Researcher: The target is the HPr-rel-A system PqqD family peptide chaperone from Haliea.

Target sequence: MMHGWQLTSHDTLILEEVGDCVAVYSSATGETHLLDALPAEVLSCLSSGACLTHLELAVAVAEVADEPWENWQPQVCNVLERLASMQLVERFAR

Starting binder sequence: MTFAELVRENINEFMRKNGMKLLPELGGFKALSENAVRIVFEVDGRIVRAYLSQDNDIVTFKIEPDGPAPDNERVRRELFFLFARFARKIGQ

Modelled complex:
């Protein structure tokens, strides 16, 4: 079974570009997170409200990086777990 | 070099450039761990506490102006941009 990921639906997240990074404010925690390249791209893929698996996210990231998607799968999984711990994304069984 | 060491080396110039003053009497700069710091400072007559931490390619910060004031949200937002650019610069 593969899980889908999406932005948390319980709070308004405010995203803002800061140079090549993304700053995200969470009203749930009162914290701001400055995301560098990979976590910024992962969050951006989900910003439309999409529910994507880690494989779909790895493919999307790989297209941006112009690299094989297989190289990105472990890193995307790690990023998703960290973003979840910050209450920015949620995992759903699909 | 640890995140706390990077902040320590750059914080005084950052404060000076932006019209901000560390308040050592209220705690000033304190390394909470190798990857987390607390900064107590004054800007435009306001006392502010900022907490910054790093987890690899993510820097997390929380900015807490002291006391209630009608422009707290504007102050927080302006400081978000300053601290976000600071964090980006020292991470390069």
């Amino acid at each position: 079974m593969m899980h889908g990921w999406q932005l948390t639906s319980h709070d308004t997240l405010i995203l803002e570009e800061v140079g090549d990074c993304v700053a995200v404010y969470s009203s749930a925690t009162g914290e701001t997170h400055l995301l560098d390249a990979l976590p910024a791209e992962v969050l951006s893929c989900l910003s439309s409200g999409a529910c994507l698996t880690h494989l779909e996210l790895a493919v999307a990231v790989a297209e941006v990086a112009d690299e094989p998607w297989e190289n990105w799968q472990p890193q995307v999984c790690n990023v998703l777990e960290r973003l979840a711990s910050m209450q920015l994304v949620e995992r759903f069984a699909r | 070099m640890t995140f706390a060491e990077l902040v320590r080396e750059n914080i005084n110039e950052f404060m000076r450039k932006n019209g901000m003053k560390l308040l050592p009497e209220l705690g000033g700069f304190k390394a909470l761990s190798e990857n987390a710091v607390r900064i107590v400072f004054e800007v435009d007559g306001r006392i502010v506490r900022a907490y910054l931490s790093q987890d690899n390619d993510i820097v997390t910060f929380k900015i807490e102006p002291d006391g209630p004031a009608p422009d707290n949200e504007r102050v927080r937002r302006e400081l978000f941009f300053l601290f976000a650019r600071f964090a980006r610069k020292i991470g390069q």

Modeller: All structures and outcomes here come from computing and comparing models, not from measurement.

Researcher: How does the first candidate fare, with F61I in the binder's fourth strand?

Modeller: It outperforms the start in silico and becomes the baseline. Ile61 keeps the backbone hydrogen bond with target Thr32 but loses the phenylalanine's packing there, and binder Lys62 leaves target Gly30. These losses don't explain the gain.

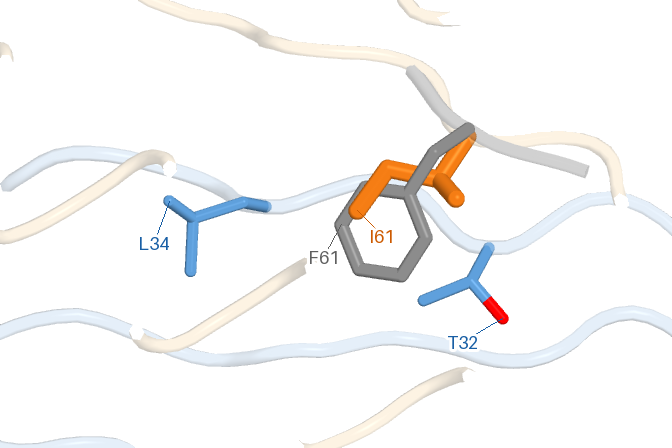
F61I beside target Thr32 and Leu34, with the old side chain gray, the new one orange and target residues blue. Throughout, dashed lines are the polar contacts of just the one model drawn; the text follows the consensus of the predictions, so the two can differ.

Researcher: What about A84R, in the binder's second helix?

Modeller: That swap is predicted to be damaging, so Ala84 stays. Alanine only grazes target Ala23 and Leu34, while arginine presses against target Val18 and Leu34. Binder Phe80, Phe81 and Arg88 lose contact with target Tyr25, Glu16 and Val18 respectively, suggesting that the added bulk displaces the helix.

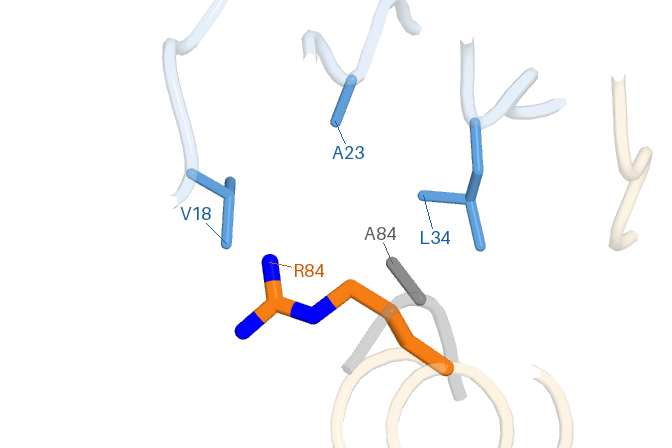
A84R with target Val18, Ala23 and Leu34.

Researcher: And D55E/V59Y, in the third and fourth strands?

Modeller: It underperforms badly in silico and is dropped. Glu55 keeps the aspartate's bonds to target Arg82, and Tyr59 adds packing to its backbone bond with target Leu34. However, binder Asp57 loses its salt bridge to Arg82. That may be the cost, though neither swap is isolated.

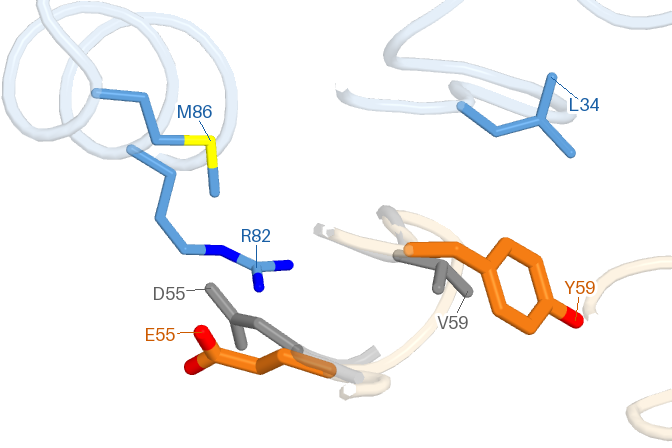
D55E/V59Y with target Leu34, Arg82 and Met86.

Researcher: What does I61W/F80H do, spanning the fourth strand and second helix?

Modeller: It is predicted to be tolerated, without benefit, so the baseline stands. Trp61 adds packing across target Thr32, His33 and Leu34. His80 rests on target Tyr25 and Thr32 as phenylalanine did, and adds a hydrogen bond to Thr32. Binder Asp57 loses its backbone bond with target Asp36, possibly offsetting those gains.

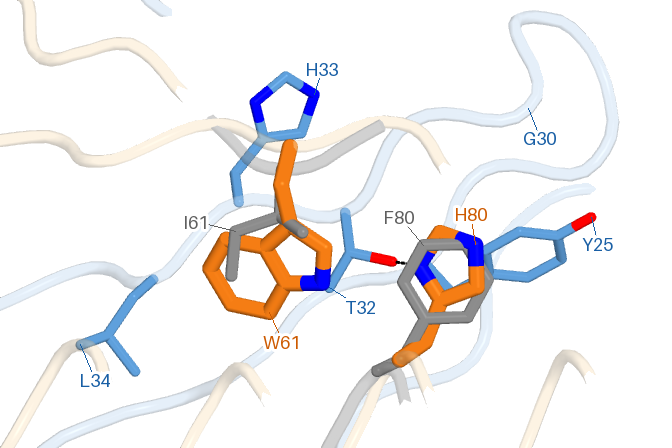
I61W/F80H with target Tyr25, Thr32, His33 and Leu34.

Researcher: How about T60Q/R88L, in the same strand and helix?

Modeller: The pair is predicted to be severely damaging and is discarded. In the baseline, Thr60 hydrogen-bonds to target His33, while Arg88 lies along target Val18, Gly19 and Cys21 and pairs with Asp20. Leucine cannot make that salt bridge, but the candidate has no reliable modelled placement, and this result cannot separate the swaps.

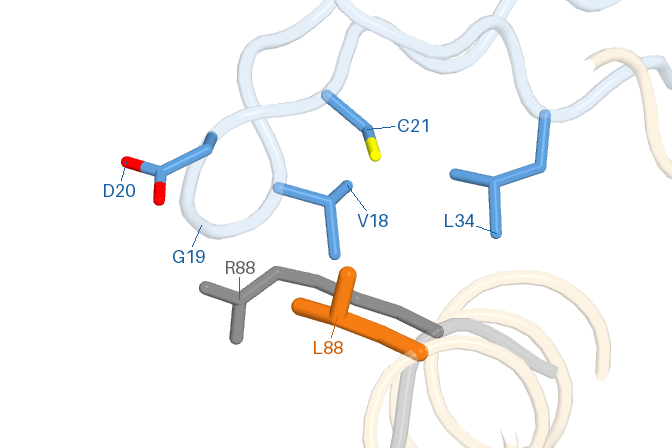
R88L with target Val18, Gly19, Asp20 and Cys21.

Researcher: What happens with D57H, in the loop before the fourth strand?

Modeller: It underperforms by a wide margin in silico, so Asp57 stays. The aspartate bonds backbone to backbone with target Asp36, touches Pro39 and forms a salt bridge with Arg82. Histidine lacks the negative charge, which may be why the binder no longer docks convincingly.

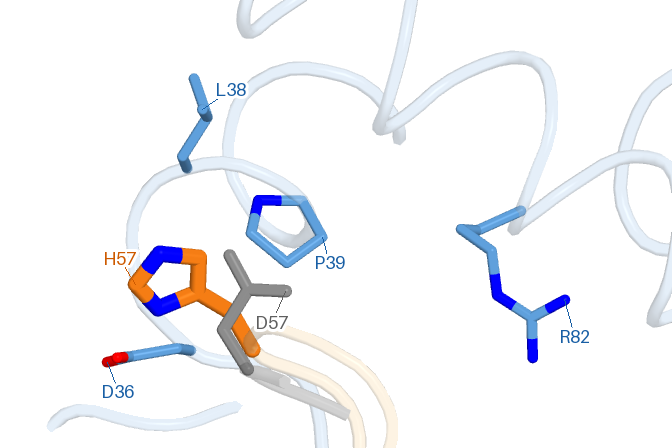
D57H with target Asp36, Pro39 and Arg82.

Researcher: And D57K/V59M, in that loop and the following strand?

Modeller: This candidate is predicted to be very damaging and is set aside. Its position on the target is uncertain. Lysine would put a positive charge near target Arg82, plausibly turning attraction into repulsion. Methionine could in principle keep valine's backbone bond with target Leu34, but its own effect is unknown.

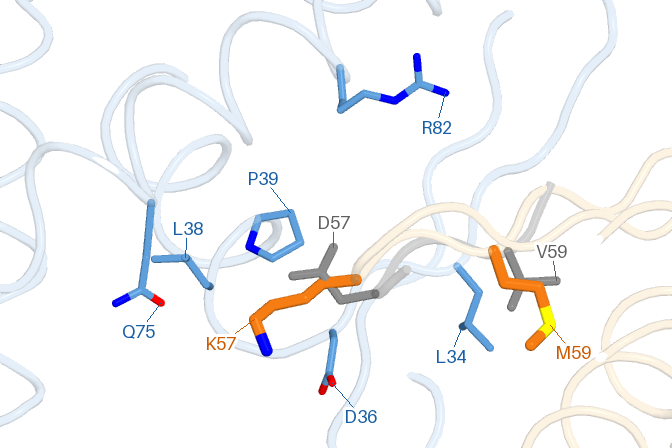
D57K/V59M with target Leu34, Asp36, Pro39 and Arg82.

Researcher: What about D57V/R88Y, pairing the loop with the second helix?

Modeller: It heavily underperforms the baseline in silico and isn't kept. Val57 touches target Asp36 but gives up the aspartate's backbone bond and salt bridge, and binder Asp55 loses its backbone bond to target Arg82. Tyr88 preserves arginine's packing, with a hydrogen bond replacing the salt bridge to target Asp20. Either swap could contribute.

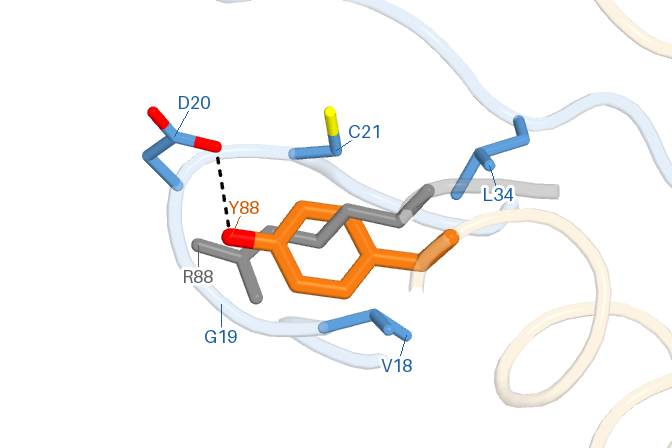
R88Y with target Val18, Gly19, Asp20 and Cys21.

Researcher: How does D57G fare on its own?

Modeller: It is predicted to be strongly damaging, leaving the baseline unchanged. No dependable arrangement of the complex emerges. Glycine removes the side chain that pairs with target Arg82 and may loosen the loop. Every replacement of binder Asp57 removes its charge, a likely common cause.

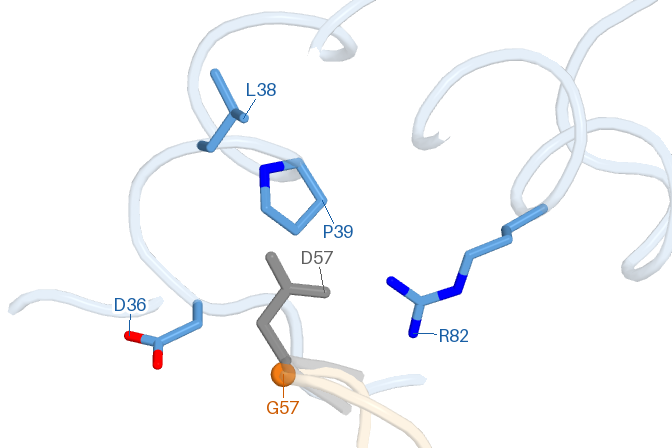
D57G with target Asp36, Pro39 and Arg82.

Researcher: What of I58E/R85Y, in the fourth strand and second helix?

Modeller: In silico it underperforms sharply, and both swaps are dropped. Ile58 normally nestles against target Leu35, Pro39 and Met86, and Arg85 touches target Val18. Burying glutamate in that hydrophobic patch is probably costly, but with paired swaps and no trustworthy placement, that remains an inference.

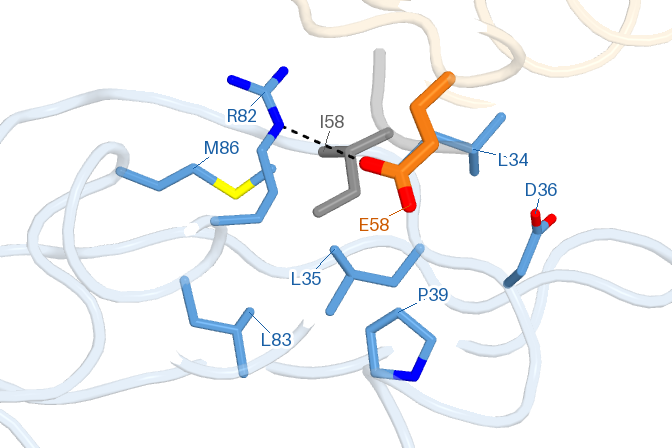
I58E with target Leu35, Pro39 and Met86.

Researcher: And T60Q alone?

Modeller: It is predicted to be highly damaging, so Thr60 stays. Threonine sits against target Glu31 and His33, hydrogen-bonding to the latter, whereas the glutamine candidate cannot be placed with confidence. A short, branched side chain may suit this strand better. This swap could account for the T60Q/R88L result, leaving the effect of R88L unresolved.

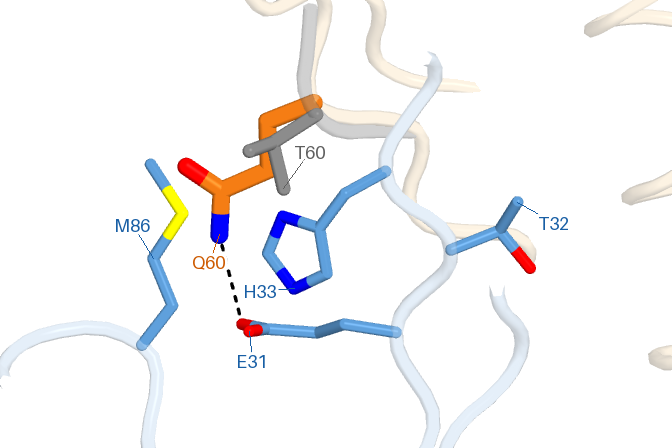
T60Q with target Glu31, Thr32 and His33.

Researcher: What does K62R/R88H do, in the fourth strand and second helix?

Modeller: It is predicted to be advantageous, and both swaps join F61I in the baseline. Arg62 lies against target Glu31 as lysine did. His88 keeps target Val18 and Cys21, leaves Gly19, and trades the salt bridge with Asp20 for a hydrogen bond. Binder Ile61 gains packing against target Thr32. Neither swap can take the credit alone.

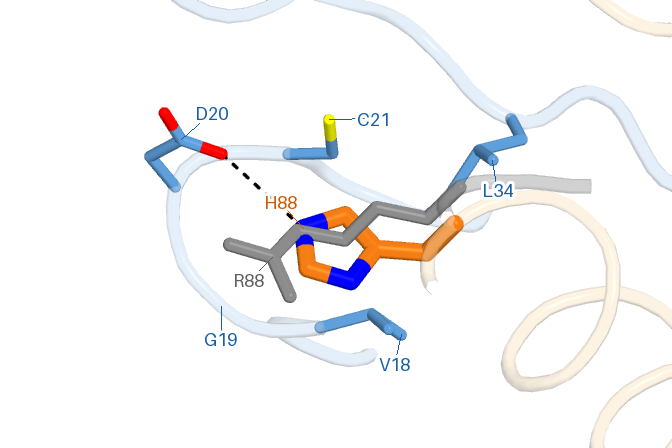
R88H with target Val18, Gly19, Asp20 and Cys21.

Researcher: How about D55I/H88Y, in the third strand and second helix?

Modeller: It greatly underperforms the new baseline in silico and is discarded. Ile55 loses the aspartate's hold on target Arg82, and binder Asp57 parts from target Asp36, Pro39 and Arg82. Tyr88 gains contact with target Gly19 and the Asp20 backbone, and binder Arg62 forms a salt bridge with target Glu31. Those gains apparently cannot make up for the released loop.

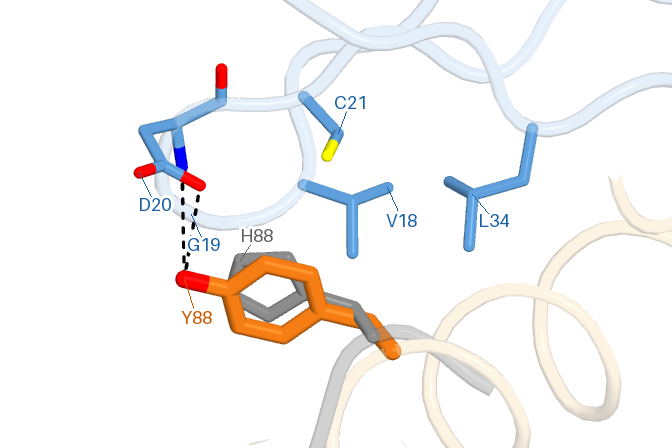
H88Y with target Val18, Gly19, Asp20 and Cys21.

Researcher: And A87L, in the second helix?

Modeller: The swap is predicted to be tolerated, but brings no gain and isn't carried forward. Alanine and leucine both merely brush target Leu34, so this position seems peripheral.

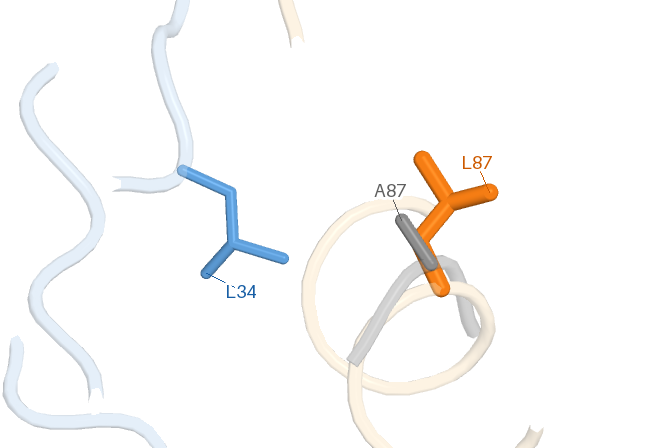
A87L with target Leu34.

Researcher: What happens with F80Y, earlier in that helix?

Modeller: It roughly matches the baseline in silico and isn't adopted. Both rings lie against target Tyr25, Glu31 and Thr32. Tyrosine replaces packing against target Gly30 with a hydrogen bond to its backbone, apparently an even exchange.

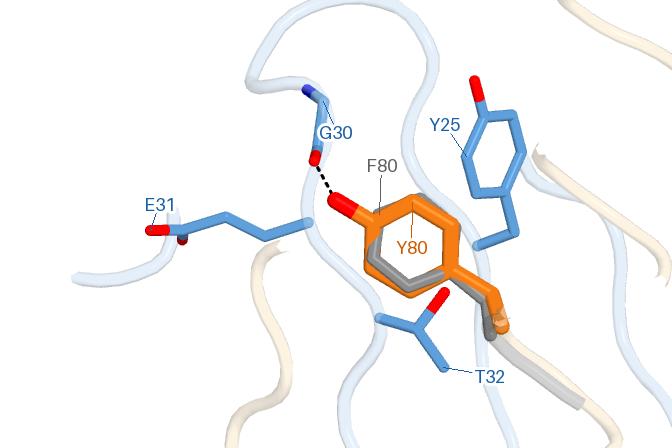
F80Y with target Tyr25, Gly30, Glu31 and Thr32.

Researcher: And F80G?

Modeller: This candidate outperforms the baseline in silico and replaces it. Gly80 gives up the ring's packing and scarcely reaches target Thr32. Elsewhere, binder Glu73, Phe81 and His88 gain contact with target Tyr25, Thr32 and Leu34 respectively. Removing the ring may let the helix settle more closely along its length.

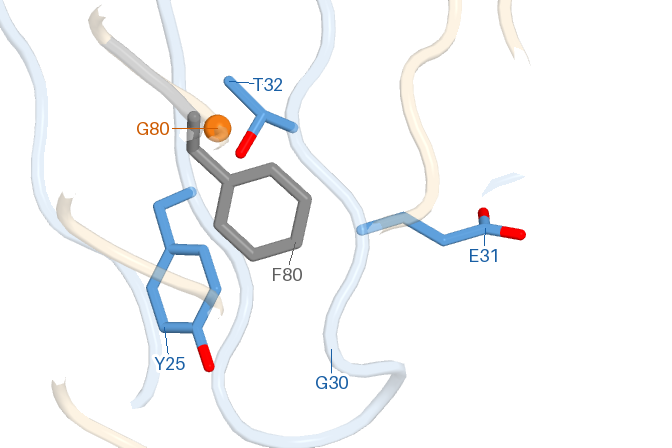
F80G with target Tyr25, Gly30, Glu31 and Thr32.

Researcher: What about D55V, in the third strand?

Modeller: It is predicted to be damaging, so Asp55 stays. Aspartate offers target Arg82 a salt bridge and a backbone hydrogen bond, while valine hardly meets it. Binder Asp57 gains packing against target Asp36, seemingly too little to compensate.

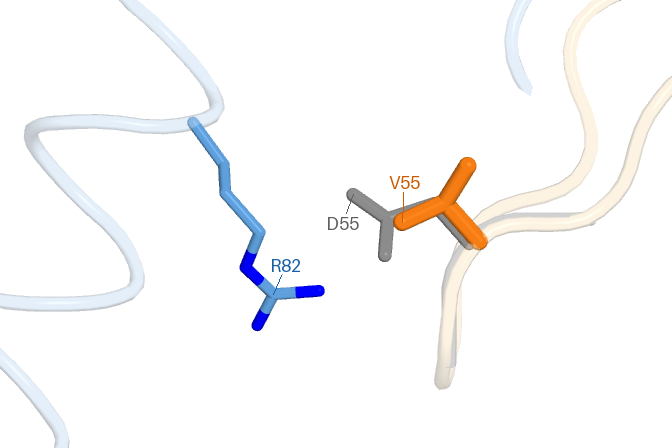
D55V with target Arg82.

Researcher: How does H88R fare, restoring the helix's starting residue?

Modeller: It is predicted to be tolerated, with little change, so His88 remains. Both side chains touch target Val18, Cys21 and Leu34, and arginine turns the hydrogen bond with target Asp20 into a salt bridge. This hints that K62R mattered more in the earlier pair, although the baseline has since changed.

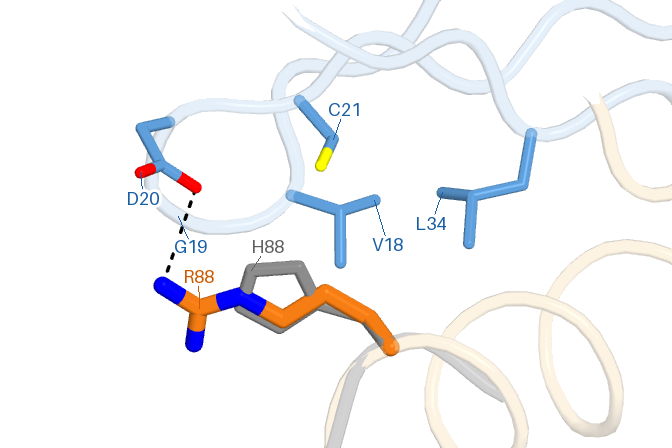
H88R with target Val18, Asp20, Cys21 and Leu34.

Researcher: Which design comes out best overall?

Modeller: The one carrying F61I/K62R/F80G/R88H. It far outperforms the start in silico, and its interface is confidently predicted.

Final sequence: MTFAELVRENINEFMRKNGMKLLPELGGFKALSENAVRIVFEVDGRIVRAYLSQDNDIVTIRIEPDGPAPDNERVRRELGFLFARFAHKIGQ

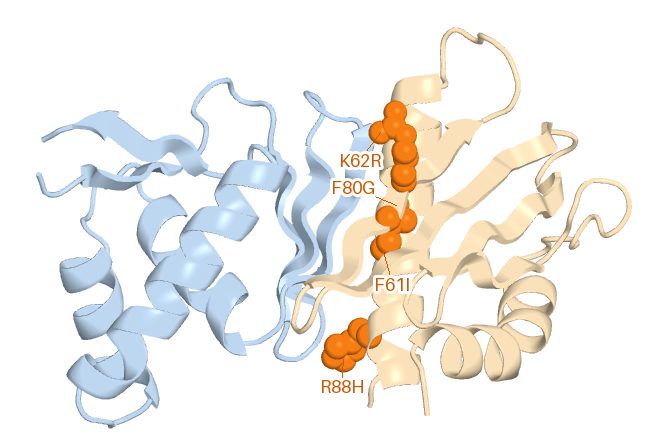
The final complex, with the target pale blue, the binder pale orange and side chains that differ from the start as orange spheres.

Researcher: What does this target want from a binder?

Modeller: The predictions favor a binder strand paired with the target's own, through backbone bonds from Val59 and Ile61 to target Leu34 and Thr32. Along it, they favor hydrophobic Ile58 against target Leu35, Pro39 and Met86, small polar Thr60 at target His33, isoleucine over phenylalanine at 61, and positive Arg62 beside target Glu31. Binder Asp55 and Asp57 supply short acidic side chains for target Arg82.

On the binder's helix, the predictions favor small residues at 80 and 84, with aromatic Phe81 covering target Ile14, Glu16, Ala23, Tyr25 and Thr32. Binder Glu73 and Arg77 meet target Tyr25, and binder Arg85 pairs with target Glu16. Position 88 suits histidine or arginine, which can pack against target Val18 and Cys21 while bonding to Asp20.

They argue against removing either aspartate, or placing glutamine at 60 or arginine at 84. A charge at 58 and a larger residue at 59 also look unfavorable, though that evidence comes only from paired swaps.